# Shaping a nanobody against EEF1A lysine methyltransferase 4

This site on EEF1A lysine methyltransferase 4, from a jawed vertebrate, posed a mixed chemical problem. A binder had to cover aromatic and aliphatic side chains, many on loops, while satisfying the polar groups among them. Every structure and binding outcome described here was computed, not measured.

Target sequence: MDYVPDDNSRYKDVDYWDERYTTEQSYDWLGCFSKFRHILENHVKKEDSILILGCGNSSMSGDMYTAGYRSITNIDYSSVCISAMAARHSDCPDMTWRQMDVRQLCFPSMSFDVILEKATLDAISVEEKSPWDVSPQTACFFHQALSEISRCLKPGGRFVSVTFAQPHFRKRLYARTEYNWSIKQHSYGTGFLYYVYVMTKGEKLSPEDADLEKKLLEKKLLEDTKAPANRDTTTQHEDKEDFLSNIDL

Starting nanobody: QVQLVESGGGLVQAGGSLRLSCAASRYTFIGASMAWFRRAPGKEREFVAAIDGNGIYTYYADSVKGRFTISRDHAKNTVSLQMNSLRPEDTAVYYCAIDPDGNYDIRTGDADYWGQGTRVTVSA

Predicted structure:
């Protein structure tokens, strides 16, 4: 049960629908390029080669093109969406549209100066019972996507993630030494905050973000060492040694 | 300097209800994670409930799930804990905690600001 699919739980969540309506109002504000343009302008140059993930928001790609961003590649899982958007923007010759899974990007390594997503990774998380604990399946999906994103970035390239996910929920997925990037965060909005995370390929994690990764690894190790003392005498030890070898990196 | 002030503690009979409140002085913590912890006599401090900076996501310890509700009021810059169906085991000093940037898992006690605590006593 990937979400609480209990109809009674979902049905009695009138507040959930009200929050979703409020979020949809804020999504309209978030969907406007102008709401976060001032942040993007510090991290995205008009001459950059840009990949947009999950381009269901066609207004953003078009607005960026109008603002002078020329080299824009758009991907989405939906071939129907891609076909419709390609037709709508047929007068924008420097924009391309391709069906693609974000977890398996069909581009050479180091292809882009900027990879940008808005709310796409939130959709991967929609089935979580609680954002406080990430399921192994969702963590695996994020790892697959982030590994491909990191691979496709040029040195000094930026992955820009626009989301409502707060730092605790999202940075624990992004703050990994293996992705070879730093993380900067920005927020915008009044009362209800939205976030822009900017990962720069080739920069090291800050001490705070490295500490976050370290704490998550230590928590996992402690939970593994609390396995029942009377479990068995067999090779569980070898699995623990493999785990420890992995965290030494 | 920021101070957190808890209120609403007291003596209540089992099965009763209390509402705790925590107010932050001098600053509005936009985006902060907030939580309640408690310390029973002779025990270590334990996590009770958490709420995210936008007030959308909550998390509860198993021992209080279904009985306690955490909420926050953006206009008043407060966090509250509605405690229903109280049991003698809920007797403790209750502390509010704030992680102002929302960067850490506040459920572990990683918080920059702590209140002085408010006592809750549940009689049989």
């Amino acid at each position: 049960m990937d979400y609480v699919p209990d109809d009674n739980s979902r049905y009695k969540d009138v507040d959930y629908w009200d929050e979703r309506y409020t979020t949809e109002q804020s999504y309209d504000w978030l969907g406007c390029f102008s709401k976060f343009r001032h942040i993007l302008e510090n991290h995205v140059k008009k001459e950059d080669s840009i990949l947009i993930l999950g381009c269901g928001n066609s207004s953003m790609s078009g607005d960026m093109y109008t603002a002078g961003y020329r080299s824009i590649t758009n991907i989405d899982y939906s071939s129907v969406c891609i076909s419709a958007m390609a037709a709508r923007h047929s007068d924008c010759p420097d924009m391309t549209w391709r069906q693609m899974d974000v977890r398996q990007l069909c581009f050479p390594s180091m292809s882009f100066d900027v990879i940008l997503e808005k709310a796409t990774l939130d959709a991967i998380s929609v089935e979580e019972k609680s954002p406080w604990d990430v399921s192994p399946q969702t963590a695996c999906f994020f790892h697959q996507a982030l590994s491909e994103i990191s691979r496709c970035l040029k040195p000094g390239g930026r992955f820009v993630s626009v989301t409502f996910a707060q730092p605790h929920f999202r940075k624990r997925l992004y703050a990994r030494t293996e992705y070879n990037w730093s993380i900067k965060q920005h927020s915008y909005g009044t009362g209800f905050l939205y976030y822009v995370y900017v990962m720069t390929k080739g920069e090291k994690l800050s001490p705070e973000d490295a500490d976050l990764e370290k704490k998550l690894l230590e928590k996992k190790l402690l939970e593994d060492t609390k396995a029942p003392a009377n479990r068995d005498t067999t090779t569980q030890h070898e699995d623990k040694e493999d785990f420890l070898s992995n965290i030494d990196l | 300097q920021v101070q957190l002030v808890e209120s609403g503690g007291g003596l209540v009979q089992a099965g009763g209800s209390l509402r705790l409140s925590c107010a932050a002085s001098r600053y509005t913590f936009i985006g902060a994670s907030m939580a309640w912890f408690r310390r029973a006599p002779g025990k270590e401090r334990e996590f009770v409930a958490a709420i995210d900076g936008n007030g959308i996501y909550t998390y509860y310890a198993d021992s209080v799930k279904g009985r306690f509700t955490i909420s926050r009021d953006h206009a008043k810059n407060t966090v509250s804990l509605q405690m229903n169906s109280l049991r003698p085991e809920d007797t403790a000093v209750y502390y509010c905690a704030i992680d102002p940037d929302g960067n850490y898992d506040i459920r572990t006690g990683d918080a920059d600001y702590w209140g002085q605590g408010t006592r809750v006593t549940v009689s049989a």

Numbering is sequential along each chain and follows no antibody scheme. Each step made one change to the working design, the best nanobody so far, and was compared with it.

## Step 1: R107L

In the binder's CDR3, R107 lay against target W132, hydrogen-bonded to its backbone and formed a salt bridge with target D133, although it sat near the like-charged target K219. With leucine there, the nanobody was predicted to bind far more weakly, and the change was dropped. No reliable pose emerged, plausibly because leucine could replace neither polar interaction.

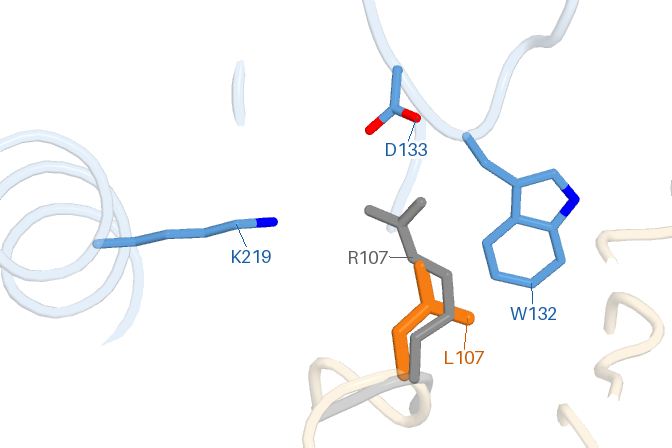
R107L laid onto the earlier pose, with the old side chain gray, the new one orange and target W132, D133 and K219 blue. Here and below, any dashes link polar atoms that lie close in one sampled model; some don't hold up in repeat predictions, and the text doesn't count them.

## Step 2: I56H

Histidine replaced CDR2 residue I56, which had rested against target F192. The variant was inferior by the score, so isoleucine stayed. It could not be placed confidently on the target; a polar ring may have suited this aromatic surface less than a hydrocarbon did.

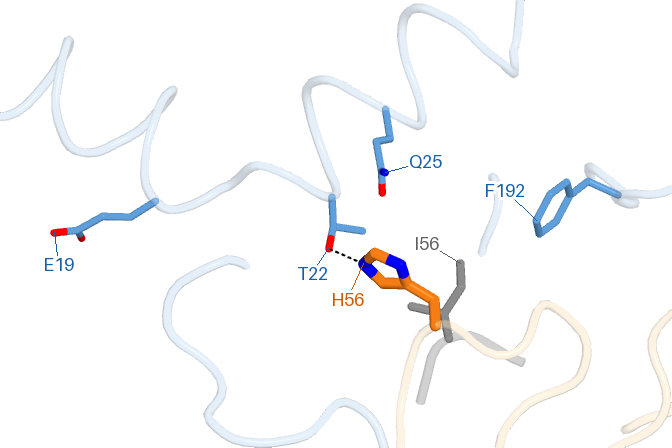
I56H with target E19, T22, Q25 and F192.

## Step 3: Y59T

Y59, a CDR2 neighbour of target W132, became threonine. Predicted binding was about the same, and the working design kept tyrosine. Threonine still touched W132, suggesting that this contact did not require a large ring.

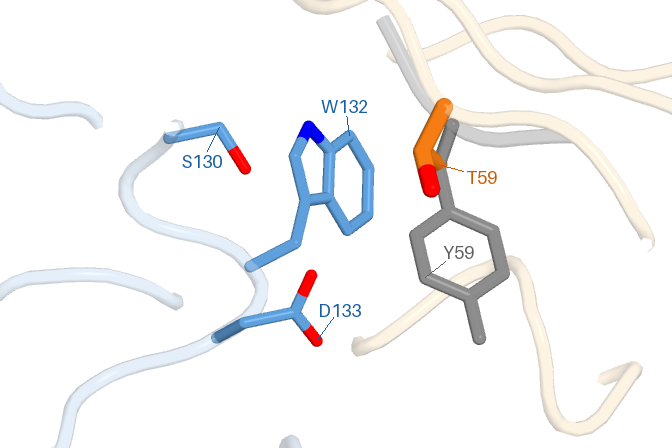
Y59T beside target S130, W132 and D133.

## Step 4: N54H

N54 in CDR2 touched target F192 and hydrogen-bonded to the backbone of target L193. When it became histidine, the modelled interface improved, and the change was carried forward.

H54 preserved both interactions and also reached target F164 and Q166, while the pose shifted and binder Y57 lost contact with F164. The imidazole probably helped by combining asparagine's hydrogen-bonding ability with a broader face for packing among aromatic rings.

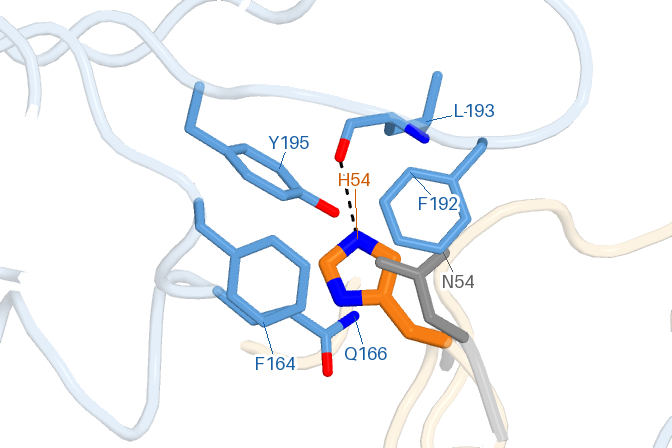
N54H, with the old binder laid onto the new pose, among target F164, Q166, F192, L193 and Y195.

## Step 5: R107I

Isoleucine was tried at binder R107, which still engaged target W132 and D133 and now lay near target R172. The result was far inferior by the score and was discarded. As with leucine, no dependable pose was found. Arginine's salt bridge and hydrogen bond apparently outweighed any repulsion from nearby positive charge.

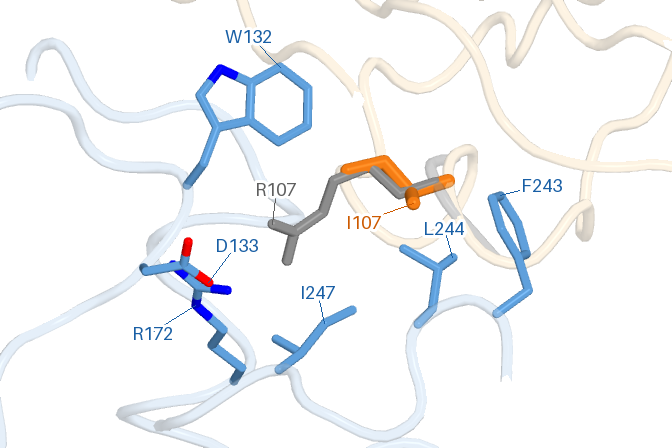
R107I laid onto the earlier pose, with target W132, D133, R172, F243, L244 and I247.

## Step 6: Y57F

This change removed the hydroxyl from CDR2 residue Y57, which leaned on target P131. The modelled interface deteriorated, so tyrosine remained. Phenylalanine still met P131, but the pose moved and binder T58 lost its backbone hydrogen bond to target W132. The hydroxyl had no identified partner, so its contacts did not explain its value.

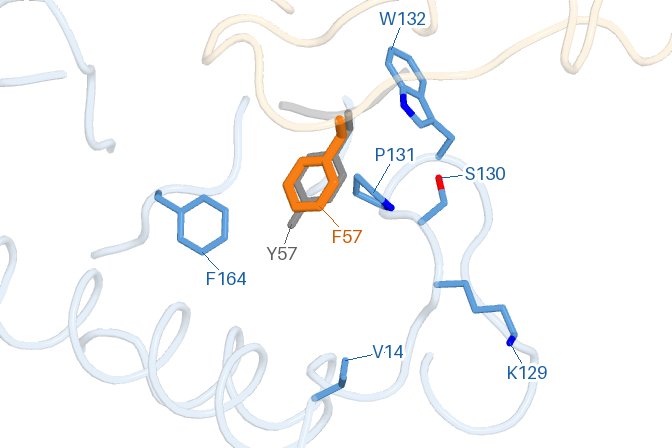
Y57F among target V14, K129, S130, P131, W132 and F164.

## Step 7: I30L

In CDR1, I30 contacted target L193 and was exchanged for its isomer, leucine. The two designs were about level by the score, and I30 was retained. Leucine touched target G191 as well as L193, while a shift in pose broke the bond between binder T58 and target W132. Either aliphatic shape seemed acceptable.

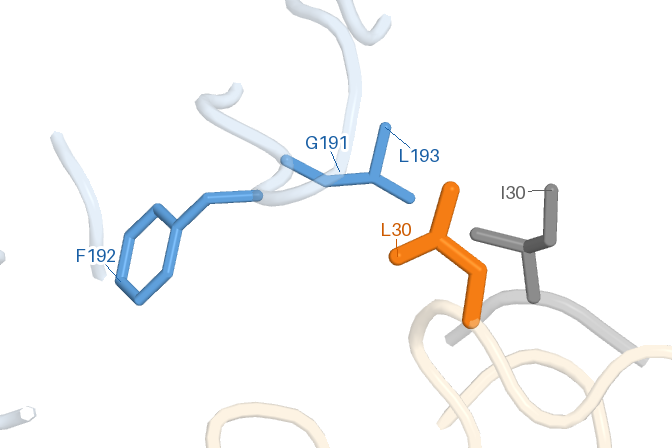
I30L next to target G191, F192 and L193.

## Step 8: N103L

Leucine took the place of CDR3 residue N103, a hydrogen-bond partner of target Q185. This variant was predicted to bind more weakly and was set aside. Leucine settled against target P167 in an altered pose, and binder T58 and R107 both lost hydrogen bonds to target W132. The new nonpolar contact probably could not repay the polar losses.

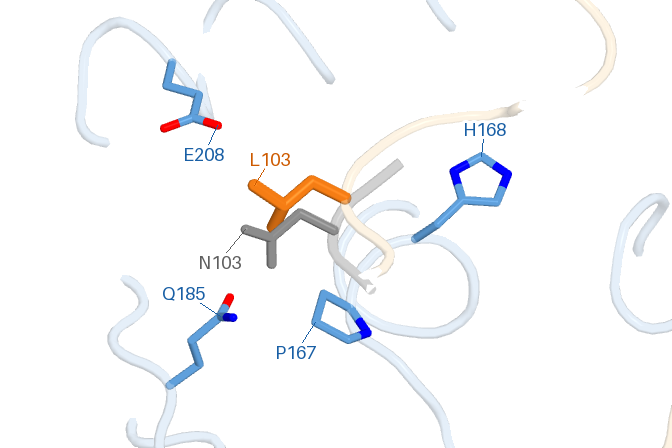
N103L with target P167, H168, Q185 and E208.

## Step 9: D52R

CDR2 residue D52, which sat against target F169, became arginine. The modelled interface deteriorated sharply, and aspartate stayed. The variant had no trustworthy pose. Crowding was a plausible cause, but size and charge changed together and their effects could not be separated.

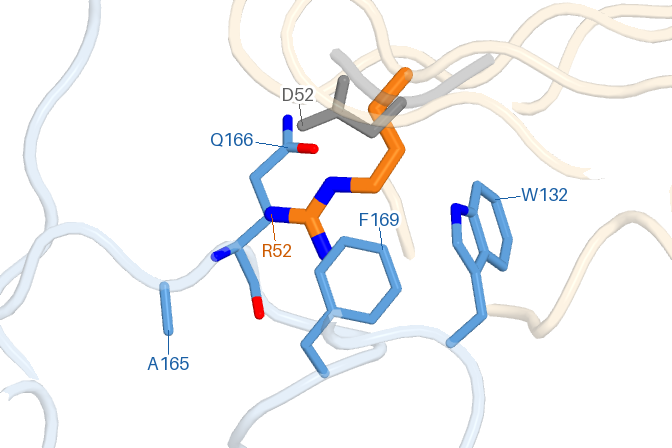
D52R laid onto the earlier pose, with target W132, A165, Q166 and F169.

## Step 10: G53T

G53 in CDR2, which hydrogen-bonded through its backbone to target Q166, was changed to threonine. The nanobody was predicted to bind more tightly and became the working design.

T53 kept that bond, packed against Q166 and added a hydrogen bond to target Y195. As the pose adjusted, binder G102 gained a backbone hydrogen bond to Q166, while binder G31 and T58 lost theirs to target Q166 and W132, respectively. A small hydroxyl-bearing side chain seemed to use polar partners that glycine left available.

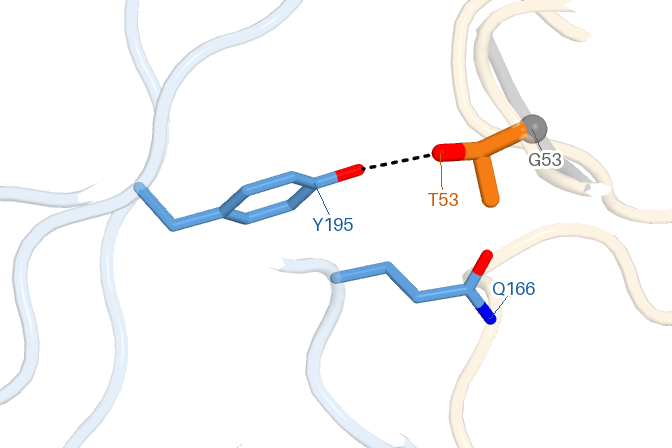
G53T beside target Q166 and Y195.

## Step 11: T53S

Serine removed the methyl group from binder T53, which had engaged target Q166 and Y195. Predicted binding hardly changed, and threonine was kept. S53 retained the backbone bond and gained a hydrogen bond to Q166, giving up the packing and the Y195 bond. This suggested that a hydroxyl could serve with either partner.

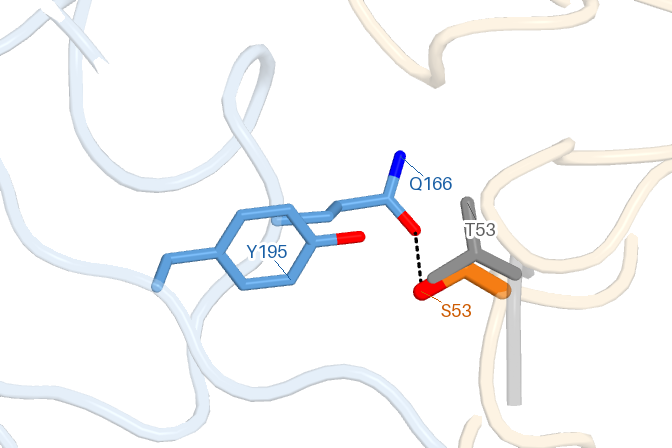
T53S beside target Q166 and Y195.

## Step 12: D105I

D105 in CDR3 lay against target H168 and hydrogen-bonded to it through the binder backbone. Substituting isoleucine gave a design far inferior by the score, which was not adopted. No convincing pose was obtained. A branched hydrophobic residue may have disturbed the loop or removed a charge that suited this rather basic region.

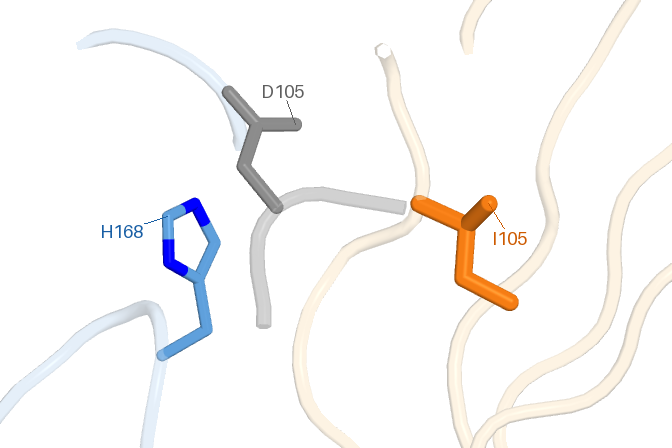
D105I laid onto the earlier pose, with target H168.

## Step 13: G102L

Leucine replaced CDR3 residue G102, whose backbone bonded to target Q166 and to the backbone of target H168. The variant was predicted to bind much more weakly, so glycine remained.

L102 kept the H168 bond and touched target Q166 and P167, but lost the Q166 hydrogen bond. In the shifted pose, binder T53 and N103 lost their bonds to target Y195 and Q185, and binder I56 left target F164. Making room for leucine probably displaced both loops.

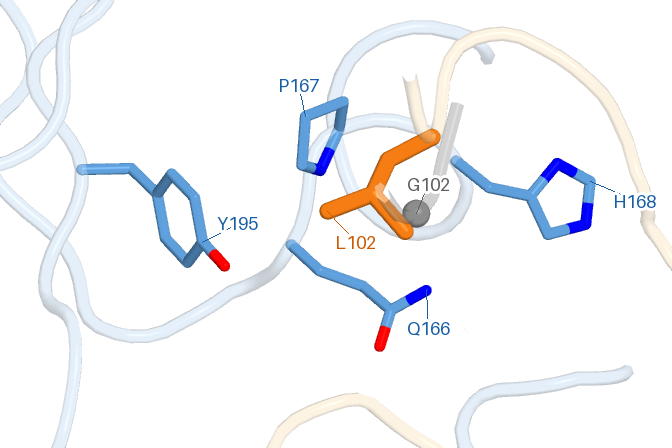
G102L among target Q166, P167, H168 and Y195.

## Step 14: H54N

Binder H54, which contacted target F164 and F192 and bonded to the target L193 backbone, was returned to asparagine. The modelled interface deteriorated, and histidine was retained. N54 maintained the F192 and L193 interactions but missed F164, supporting the inference that histidine's advantage lay in extra packing.

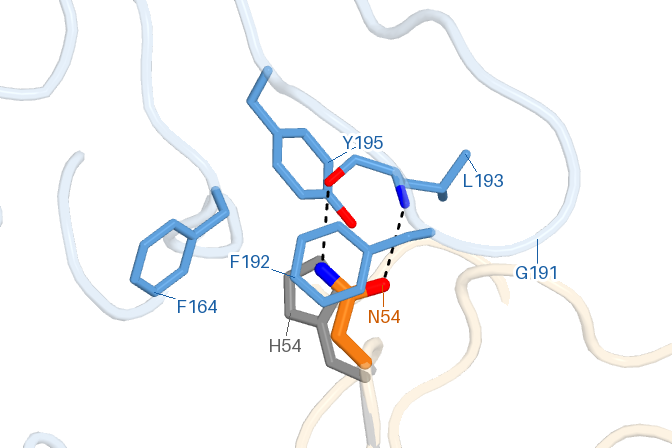
H54N with target F164, G191, F192, L193 and Y195.

## The design with N54H and G53T

The best design overall carried N54H and G53T. It was far superior to the start by the score, and its interface was predicted with moderate confidence.

Final nanobody: QVQLVESGGGLVQAGGSLRLSCAASRYTFIGASMAWFRRAPGKEREFVAAIDTHGIYTYYADSVKGRFTISRDHAKNTVSLQMNSLRPEDTAVYYCAIDPDGNYDIRTGDADYWGQGTRVTVSA

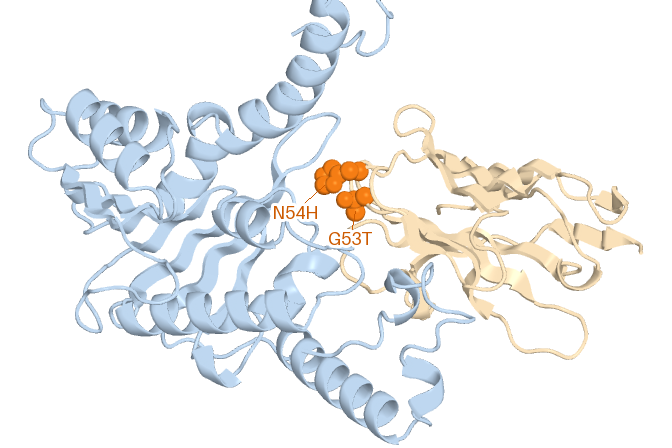
The final complex, with the target pale blue, the binder pale orange and the N54H and G53T side chains as orange spheres.

In the binder's CDR2, the predictions favored histidine at 54, packing on target F164 and F192 while bonding to the L193 backbone, and threonine or serine at 53, beside target Q166. They also favored keeping compact D52, hydrophobic I56 and the tyrosine at 57. Binder positions 30 and 59 tolerated the alternatives tried.

In CDR3, they favored arginine at 107 against target W132 and D133, glycine at 102 and aspartate at 105 beside target H168, and polar N103 facing target Q185. The changes to avoid were arginine at 52 and aliphatic replacements at these CDR3 positions: despite the site's many aromatic rings, each such replacement was predicted to weaken binding.